Substitutions in a minibinder designed against a Streptomycetaceae helicase

The target was a helicase from Streptomycetaceae, possibly a single domain of it.

Target sequence: MSDTEQIDGTAVVTAYFEDRITEAQKEVEEARAALAAAEAKVEQRQAERDTFVRDGLLHPATYNSETGQPQWALCQWAQTRSARVAFKGLTPEGDAVFNRLRAEEKAVHQWLRERGYTLPAPFREEVAE

Starting binder sequence: SEEQLRSRQRGYRKLKRAYDNLKSMVDRSPGPPDVNIKRAATMKELLDIQKRTIKKLEAELAQ

Computed backbone of the complex, before any changes:
């Protein structure tokens, strides 16, 4: 049957290029998704910075960073100091223990400073001594 | 007073949280390990004093 399909060379080549266009479009969509994820990460890091600068506290996402030992140490130190200050001047026995804890916390603060970690300016007023 | 009791209870809870965190992670906490062991013990002493103070105030307010 001579009217059986004839392969149209133009149609075959056109289909080949259409497939390649489709593959390239898929790569564009994947790149857009990766860019969006990177932009979300930038926003997350900006929020972490802003929280620390504003409040002297680490953003919750920062607390879970294993490479963020200095951030964890600053957070733990700040929580301890904040908790201790609530007990100032309650009893002579309590004041003696309070002062010993304060001295031990100052040693930790000095340890942090020797390693180049410093509280930001707004937070420094709470450490005055 | 009731205000004093609430203030001491809030302070106690904050210090308890800090103590539990330090106790659980003493060798990964900031500072030399011997300082952190002393800090944990000193926090525990302060917690015990505050718990006694809170119990005393609770008893006075119940009268």
């Amino acid at each position: 049957m001579s009217d059986t399909e004839q392969i149209d060379g133009t149609a075959v080549v056109t289909a080949y290029f259409e497939d390649r266009i489709t593959e390239a479009q898929k790569e564009v969509e994947e790149a857009r998704a990766a860019l969006a994820a990177a932009e979300a990460k930038v926003e997350q890091r900006q929020a972490e910075r802003d929280t620390f600068v504003r409040d002297g506290l680490l953003h919750p996402a920062t607390y879970n960073s294993e490479t963020g030992q200095p951030q964890w140490a600053l957070c733990q130190w700040a929580q301890t100091r904040s908790a201790r200050v609530a007990f100032k001047g309650l009893t002579p026995e309590g004041d003696a223990v309070f002062n010993r804890l304060r001295a031990e916390e100052k040693a930790v603060h000095q340890w942090l400073r020797e390693r180049g970690y410093t509280l930001p300016a707004p937070f420094r007023e709470e450490v005055a001594e | 007073s009731e205000e004093q009791l609430r203030s001491r209870q809030r302070g106690y809870r904050k210090l308890k949280r800090a103590y539990d965190n330090l106790k659980s992670m003493v060798d990964r906490s900031p500072g030399p390990p011997d300082v952190n062991i002393k800090r944990a013990a000193t926090m525990k002493e302060l917690l015990d004093i505050q718990k006694r103070t809170i119990k005393k105030l609770e008893a006075e307010l119940a009268q």

All structures and effects on binding were predicted by computation, not measured.

The first design combined P30I and G31R in the binder's loop with I49L in helix 2. P30 had rested against target W72, A73, V108 and W111, G31 had grazed V108 and W111, and I49 had contacted E93, G94 and V97. It scored far below the parent sequence and could not be placed reliably on the target. Replacing both proline and glycine may have distorted the loop beside the target's tryptophans.

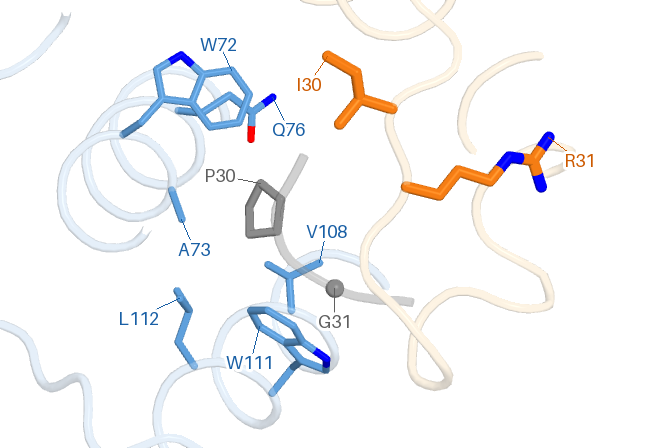
Binder P30I and G31R overlaid on the parent pose near target W72, V108 and W111, with old side chains gray, new ones orange and target residues blue. In every panel, a dashed line is a polar contact in that particular model; some don't hold up in repeat predictions, and the text doesn't count them.

S29F, I49S and R52Y were tried next. Binder S29 had brushed target W72, I49 had lain against E93, G94 and V97, and R52 had formed a salt bridge with E93. The design scored far below the parent sequence, with no dependable binding mode. Losing a charge pair and a neighboring nonpolar contact plausibly loosened helix 2.

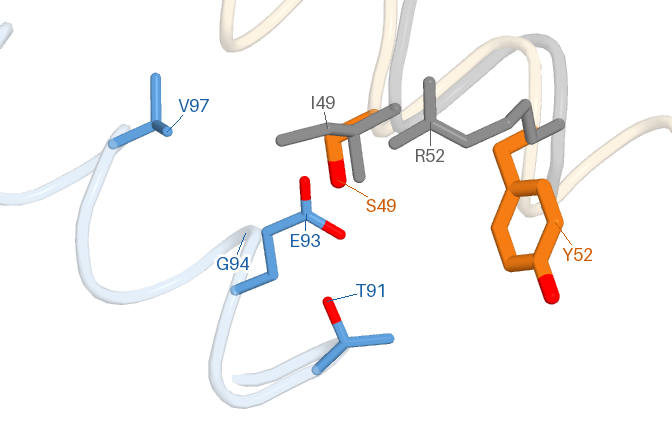
Binder I49S and R52Y on the parent pose, near target E93, G94 and V97.

M25G, R39L and M43Q altered both helices. Binder M25 had contacted target W72, R39 had met E104 and V108, and M43 had reached T80 and L101. This design scored below the parent sequence, and its placement was uncertain. Glycine may have destabilized helix 1, while leucine removed a positive charge beside a target glutamate.

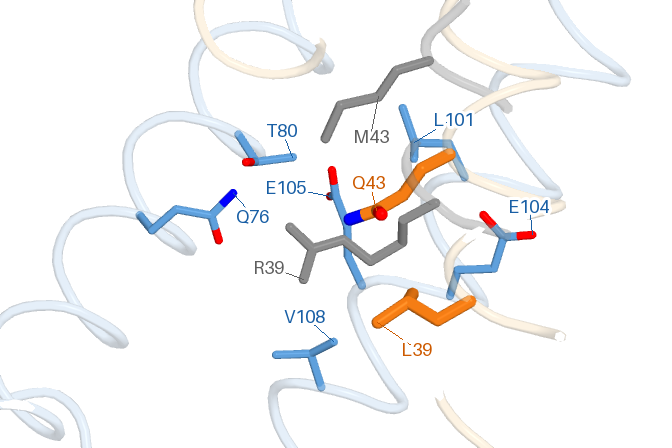
Binder R39L and M43Q on the parent pose, near target T80, L101 and E104.

Another design carried G11E, T42L and I49W. Binder G11, in helix 1, had grazed target A83, A86 and F87; T42 had touched R100 and L101 and hydrogen-bonded to E104; I49 had covered E93, G94 and V97. It scored below the parent sequence and gave no reliable complex. Leucine lacks threonine's hydrogen-bonding hydroxyl, and the larger side chains may have crowded the interface.

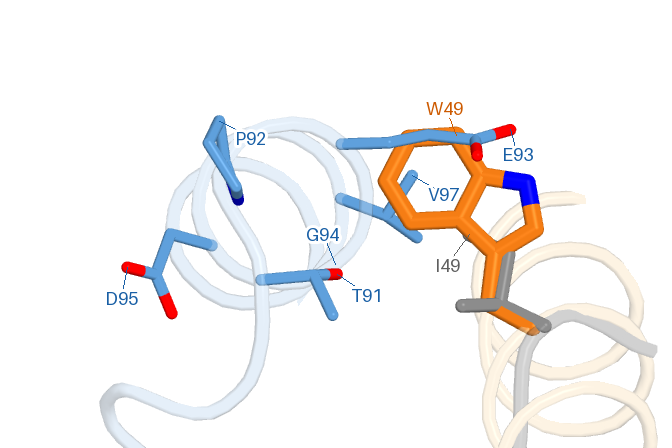
Binder I49W on the parent pose, near target E93, G94 and V97.

L22A, T42V and E45D followed. Binder L22, in helix 1, had lightly touched target Q76, while in helix 2 T42 had hydrogen-bonded to E104 and E45 had paired with R100. The result scored far below the parent sequence, its contacts unresolved. Valine preserves threonine's shape without the hydroxyl, and aspartate preserves glutamate's charge with less reach, so both polar links may have suffered.

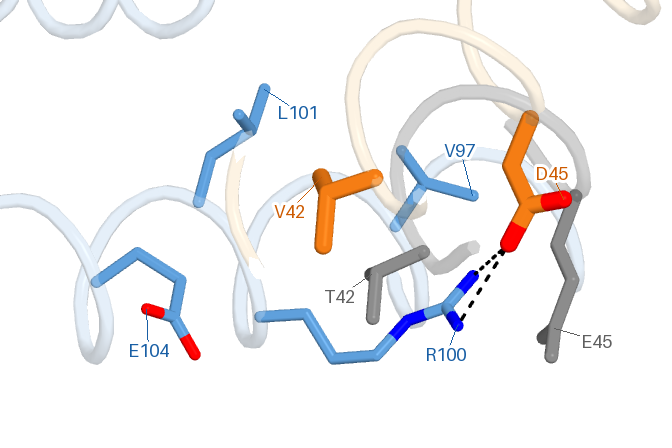
Binder T42V and E45D near target R100, L101 and E104.

G11L was paired with L46V. Binder G11 had just reached target A83, A86 and F87, and L46, in helix 2, had packed against F87 and V97. The pair scored below the parent sequence, without a trustworthy pose. Valine is shorter than leucine and less suited to helices, so it perhaps covered this hydrophobic patch poorly; added bulk at position 11 could also have interfered.

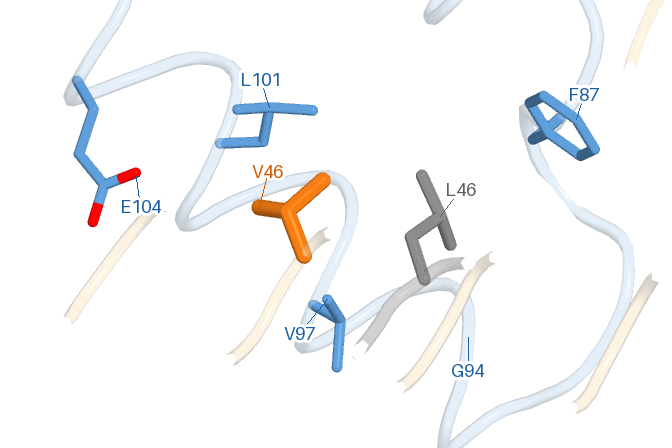
Binder L46V on the parent pose, near target F87 and V97.

L15Y, A18H and L46I were introduced together. In helix 1, L15 had contacted target A83 and F87 and A18 had skimmed Q76 and T80, while binder L46 had met F87 and V97. This combination scored far below the parent sequence and had no clear placement. Possible causes were partial burial of bulky polar groups and a poor fit of β-branched isoleucine.

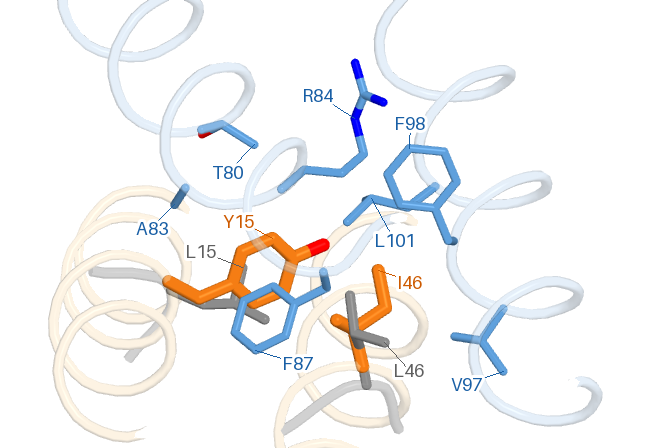
Binder L46I and L15Y on the parent pose, near target A83, F87 and V97.

The next design contained L15N, R39I and L46Y. Both binder leucines had touched target F87, with L15 also on A83 and L46 on V97, and R39 had lain against E104 and V108. It scored far below the parent sequence, and no interface could be assigned. A polar residue at position 15 or the lost charge at 39 could explain this, leaving the tyrosine's own effect unknown.

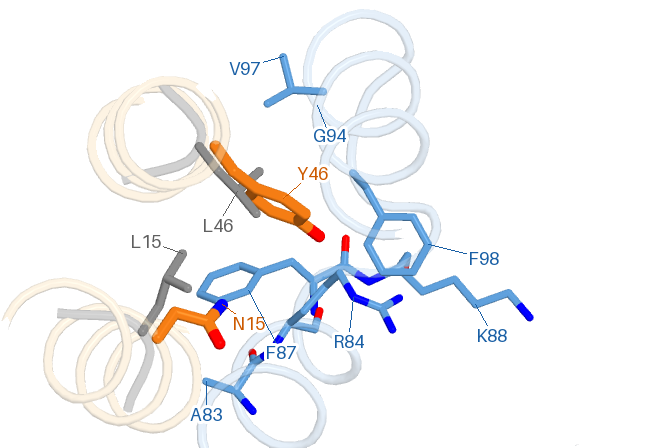
Binder L46Y and L15N on the parent pose, near target A83, F87 and V97.

G11E was then combined with R39H. Binder G11 had bordered target A83, A86 and F87, and R39 had contacted E104 and V108. The design scored below the parent sequence, with an uncertain pose. Glutamate may have suited the nonpolar surroundings poorly, and histidine, shorter and mostly neutral, was probably an inadequate replacement for arginine.

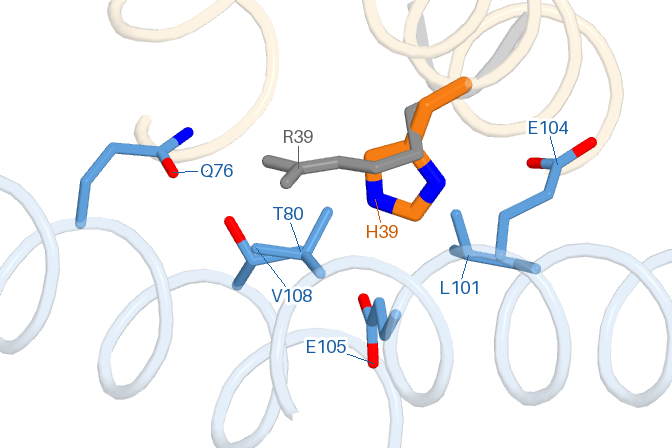
Binder R39H on the parent pose, near target E104, E105 and V108.

K14F, G31S and R52Q spanned the binder. K14, in helix 1, had contacted target A83, G31 had grazed V108 and W111, and R52 had paired with E93. Together they scored far below the parent sequence and yielded no credible pose. Neutral glutamine cannot form the salt bridge, and serine may have restricted the loop backbone.

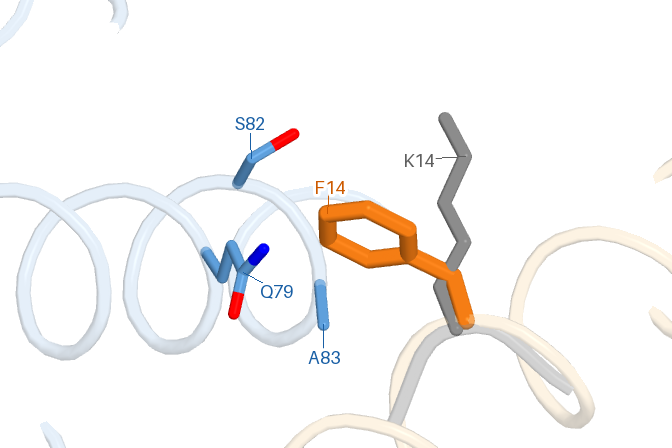
Binder K14F on the parent pose, near target Q79, S82 and A83.

R39Q and L46Y changed only helix 2, where R39 had touched target E104 and V108 and L46 had touched F87 and V97. This design scored far below the parent sequence and could not be positioned with confidence. Glutamine is polar but uncharged, so the result was consistent with a need for positive charge at position 39, although neither substitution was isolated.

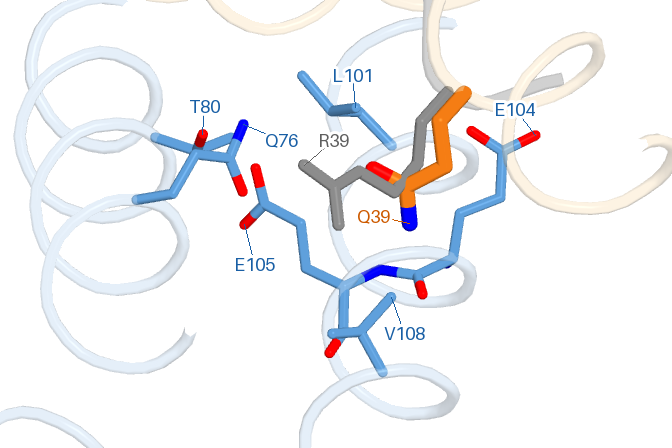
Binder R39Q on the parent pose, near target E104, E105 and V108.

R8L, G31D and E45P came next. Binder R8, in helix 1, had leaned on target L90, G31 had brushed V108 and W111, and E45 had formed a salt bridge with R100. The design scored far below the parent sequence, its binding mode undetermined. Proline removed the charge and probably disrupted helix 2, while aspartate may have been unfavorable beside nonpolar target residues.

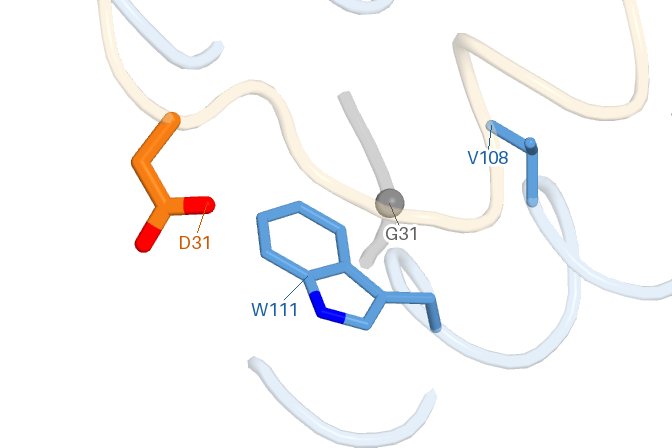
Binder G31D on the parent pose, near target V108 and W111.

L15F and A18S changed only helix 1, where L15 had contacted target A83 and F87 and A18 had skimmed Q76 and T80. The design scored above the parent sequence, and both substitutions were carried forward. F15 lay against target T80, A83 and L101, and S18 met Q79. Elsewhere, binder Y12 gained contact with F87 and L46 with G94 and F98, whereas M43 lost T80. The phenyl ring probably filled hydrophobic space between the target's helices without the hydroxyl that tyrosine had brought, though serine beside a polar glutamine may also have helped.

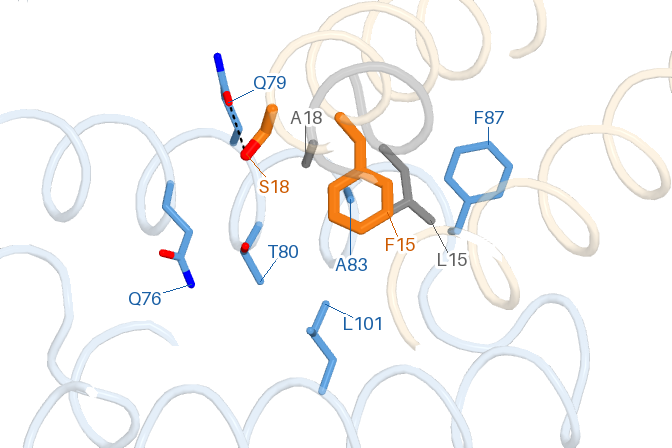
Binder L15F and A18S near target Q79, T80, A83 and L101.

R8Q and R39Y were made in this new parent sequence. There, binder R8 had hydrogen-bonded to the backbone of target A86 and touched F87 and L90, and R39 had extended along L101, E104, E105 and V108. The pair scored far below the parent sequence. The binder shifted, with Q8 retaining only L90 and Y39 losing V108. Binder Y12, F15 and T42 also parted from target F87, L101 and R100, respectively, suggesting that one or both arginines had helped orient the helices.

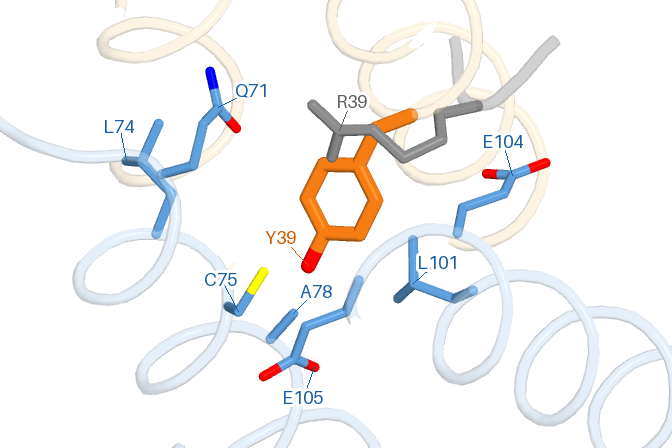
Binder R39Y near target L101, E104 and E105.

R28F and P32F altered the end of helix 1 and the loop. Binder R28 had grazed target L58, and P32 had rested on W111. This design scored far below the parent sequence. Neither phenylalanine found a stable contact, and the binder moved. Its R39 gained a salt bridge with target E104 and a hydrogen bond to the L101 backbone but left E105, while F15 lost L101 and T42 lost R100. Proline may have been needed to shape the loop against the tryptophan.

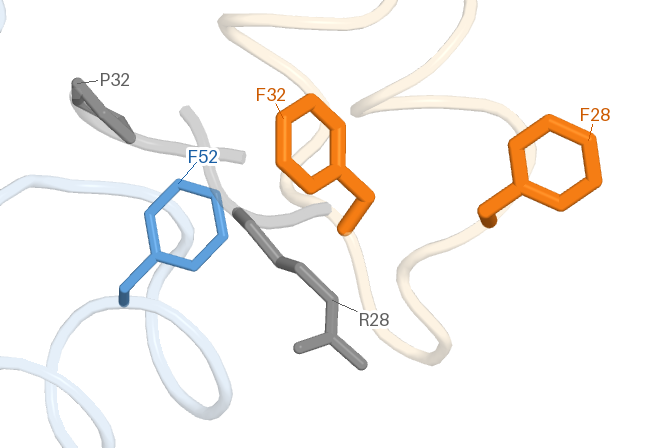
Binder R28F and P32F with target F52, the parent binder overlaid on the new pose.

R28E, L46F and R52A were then combined. Binder R28 had marginal contact with target L58, L46 had packed against G94, V97 and F98, and R52 had paired with E93. The result scored below the parent sequence. F46 kept the leucine's contacts and added target F87, which binder Y12 lost. E28 only brushed target L58, T62 and Y63, and A52 made no lasting contact. Loss of the salt bridge plausibly outweighed any benefit from the ring.

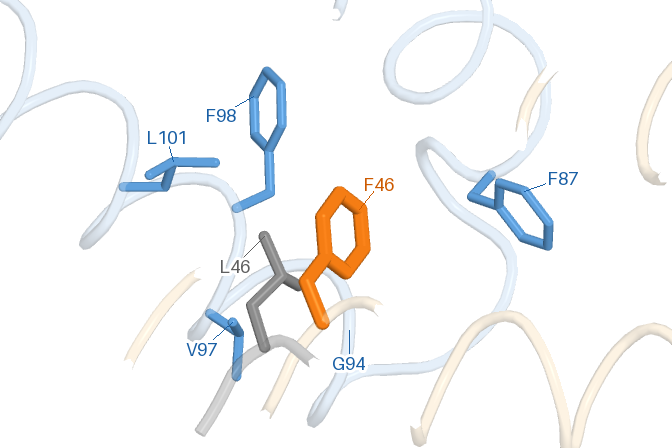
Binder L46F near target F87, G94, V97 and F98.

Another design introduced Q4M, G11S and L46Y. Binder Q4, early in helix 1, had no consistent partner, G11 had grazed target S82 and A86, and L46 had contacted G94, V97 and F98. It scored above the parent sequence and replaced it. M4 remained unengaged, S11 lightly touched target S82, A83, A86 and F87, and Y46 kept the leucine's partners, while binder Y12 lost F87. Tyrosine may have covered that patch more fully, or serine may have steadied helix 1, but the contacts did not settle this. The earlier designs containing L46Y had both also replaced R39, which may explain their different outcome.

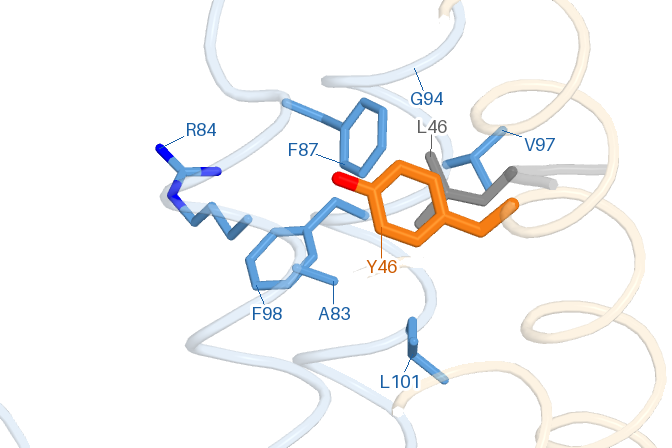
Binder L46Y near target G94, V97 and F98.

K14N, R28K and I49V followed. Binder K14 had by then been resting on target Q79, R28 had no regular contact, and I49 had touched E93, G94 and V97. Scoring above the parent sequence, this design was carried forward in full. N14 only grazed target Q79, K28 remained unengaged, and V49 kept E93 and G94 but lost V97. These reduced contacts did not explain the improvement.

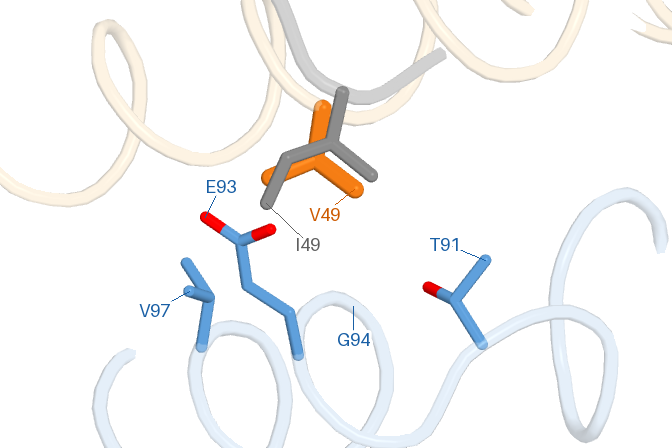
Binder I49V near target E93, G94 and V97.

N14D and R39A were combined with the reversion Y46L. Binder N14 had brushed target Q79, R39 had lain along L101, E104 and E105, and Y46 had covered G94, V97 and F98. The design scored far below the parent sequence and gave no reliable pose. Because leucine at position 46 had supported an interface before, truncating R39 beside the target's glutamates was a likelier cause, though the added negative charge at 14 may have contributed.

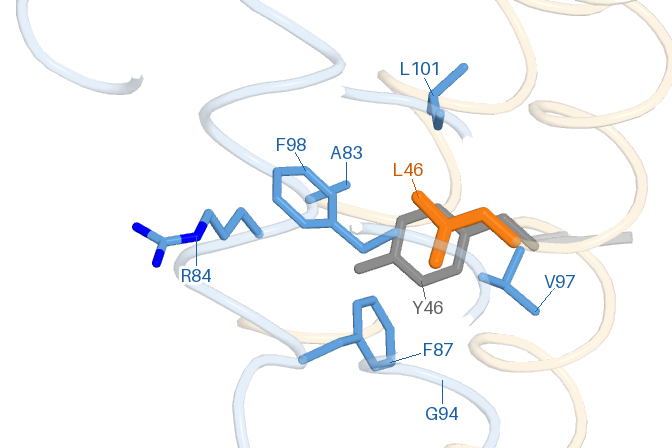
Binder Y46L on the parent pose, near target G94, V97 and F98.

The best design carried Q4M, G11S, K14N, L15F, A18S, R28K, L46Y and I49V. It scored far above the starting binder, and its interface was predicted with confidence.

Final binder sequence: SEEMLRSRQRSYRNFKRSYDNLKSMVDKSPGPPDVNIKRAATMKEYLDVQKRTIKKLEAELAQ

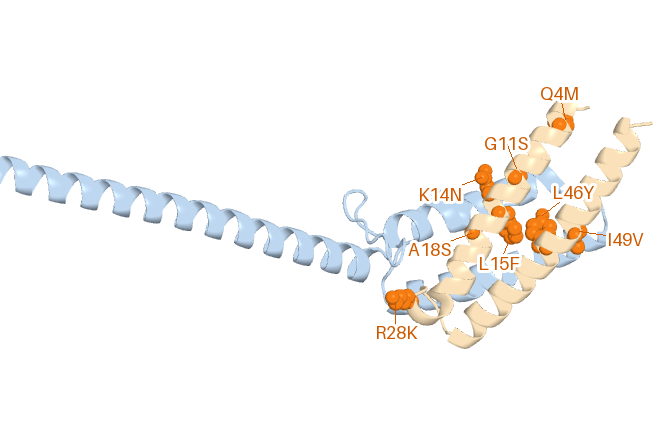
The final complex, with the target pale blue, the binder pale orange and side chains differing from the start shown as orange spheres.

Overall, the predictions favored a hydrophobic center bordered by polar and charged contacts, although no substitution was tested alone. The center accommodated aromatic binder residues, with F15 against target T80, A83 and L101 and Y46 against G94, V97 and F98. Binder M43 also covered L101, and Q50, T53 and I54 gathered around target F87. Small side chains suited the nearby binder positions: serine at 11 and 18 and valine at 49. At the border, the predictions favored keeping binder R39 beside target E104 and E105, the hydrogen bonds from R8 to the A86 backbone and from T42 to E104, and the salt bridges from E45 to R100 and from R52 to E93. They also favored an intact P30, G31 and P32 loop against target W72 and W111. The changes to avoid, on this evidence, were replacing R39, removing those polar links, altering the loop, and placing bulky residues at 11, polar ones at 15, β-branched ones at 46 or proline within helix 2.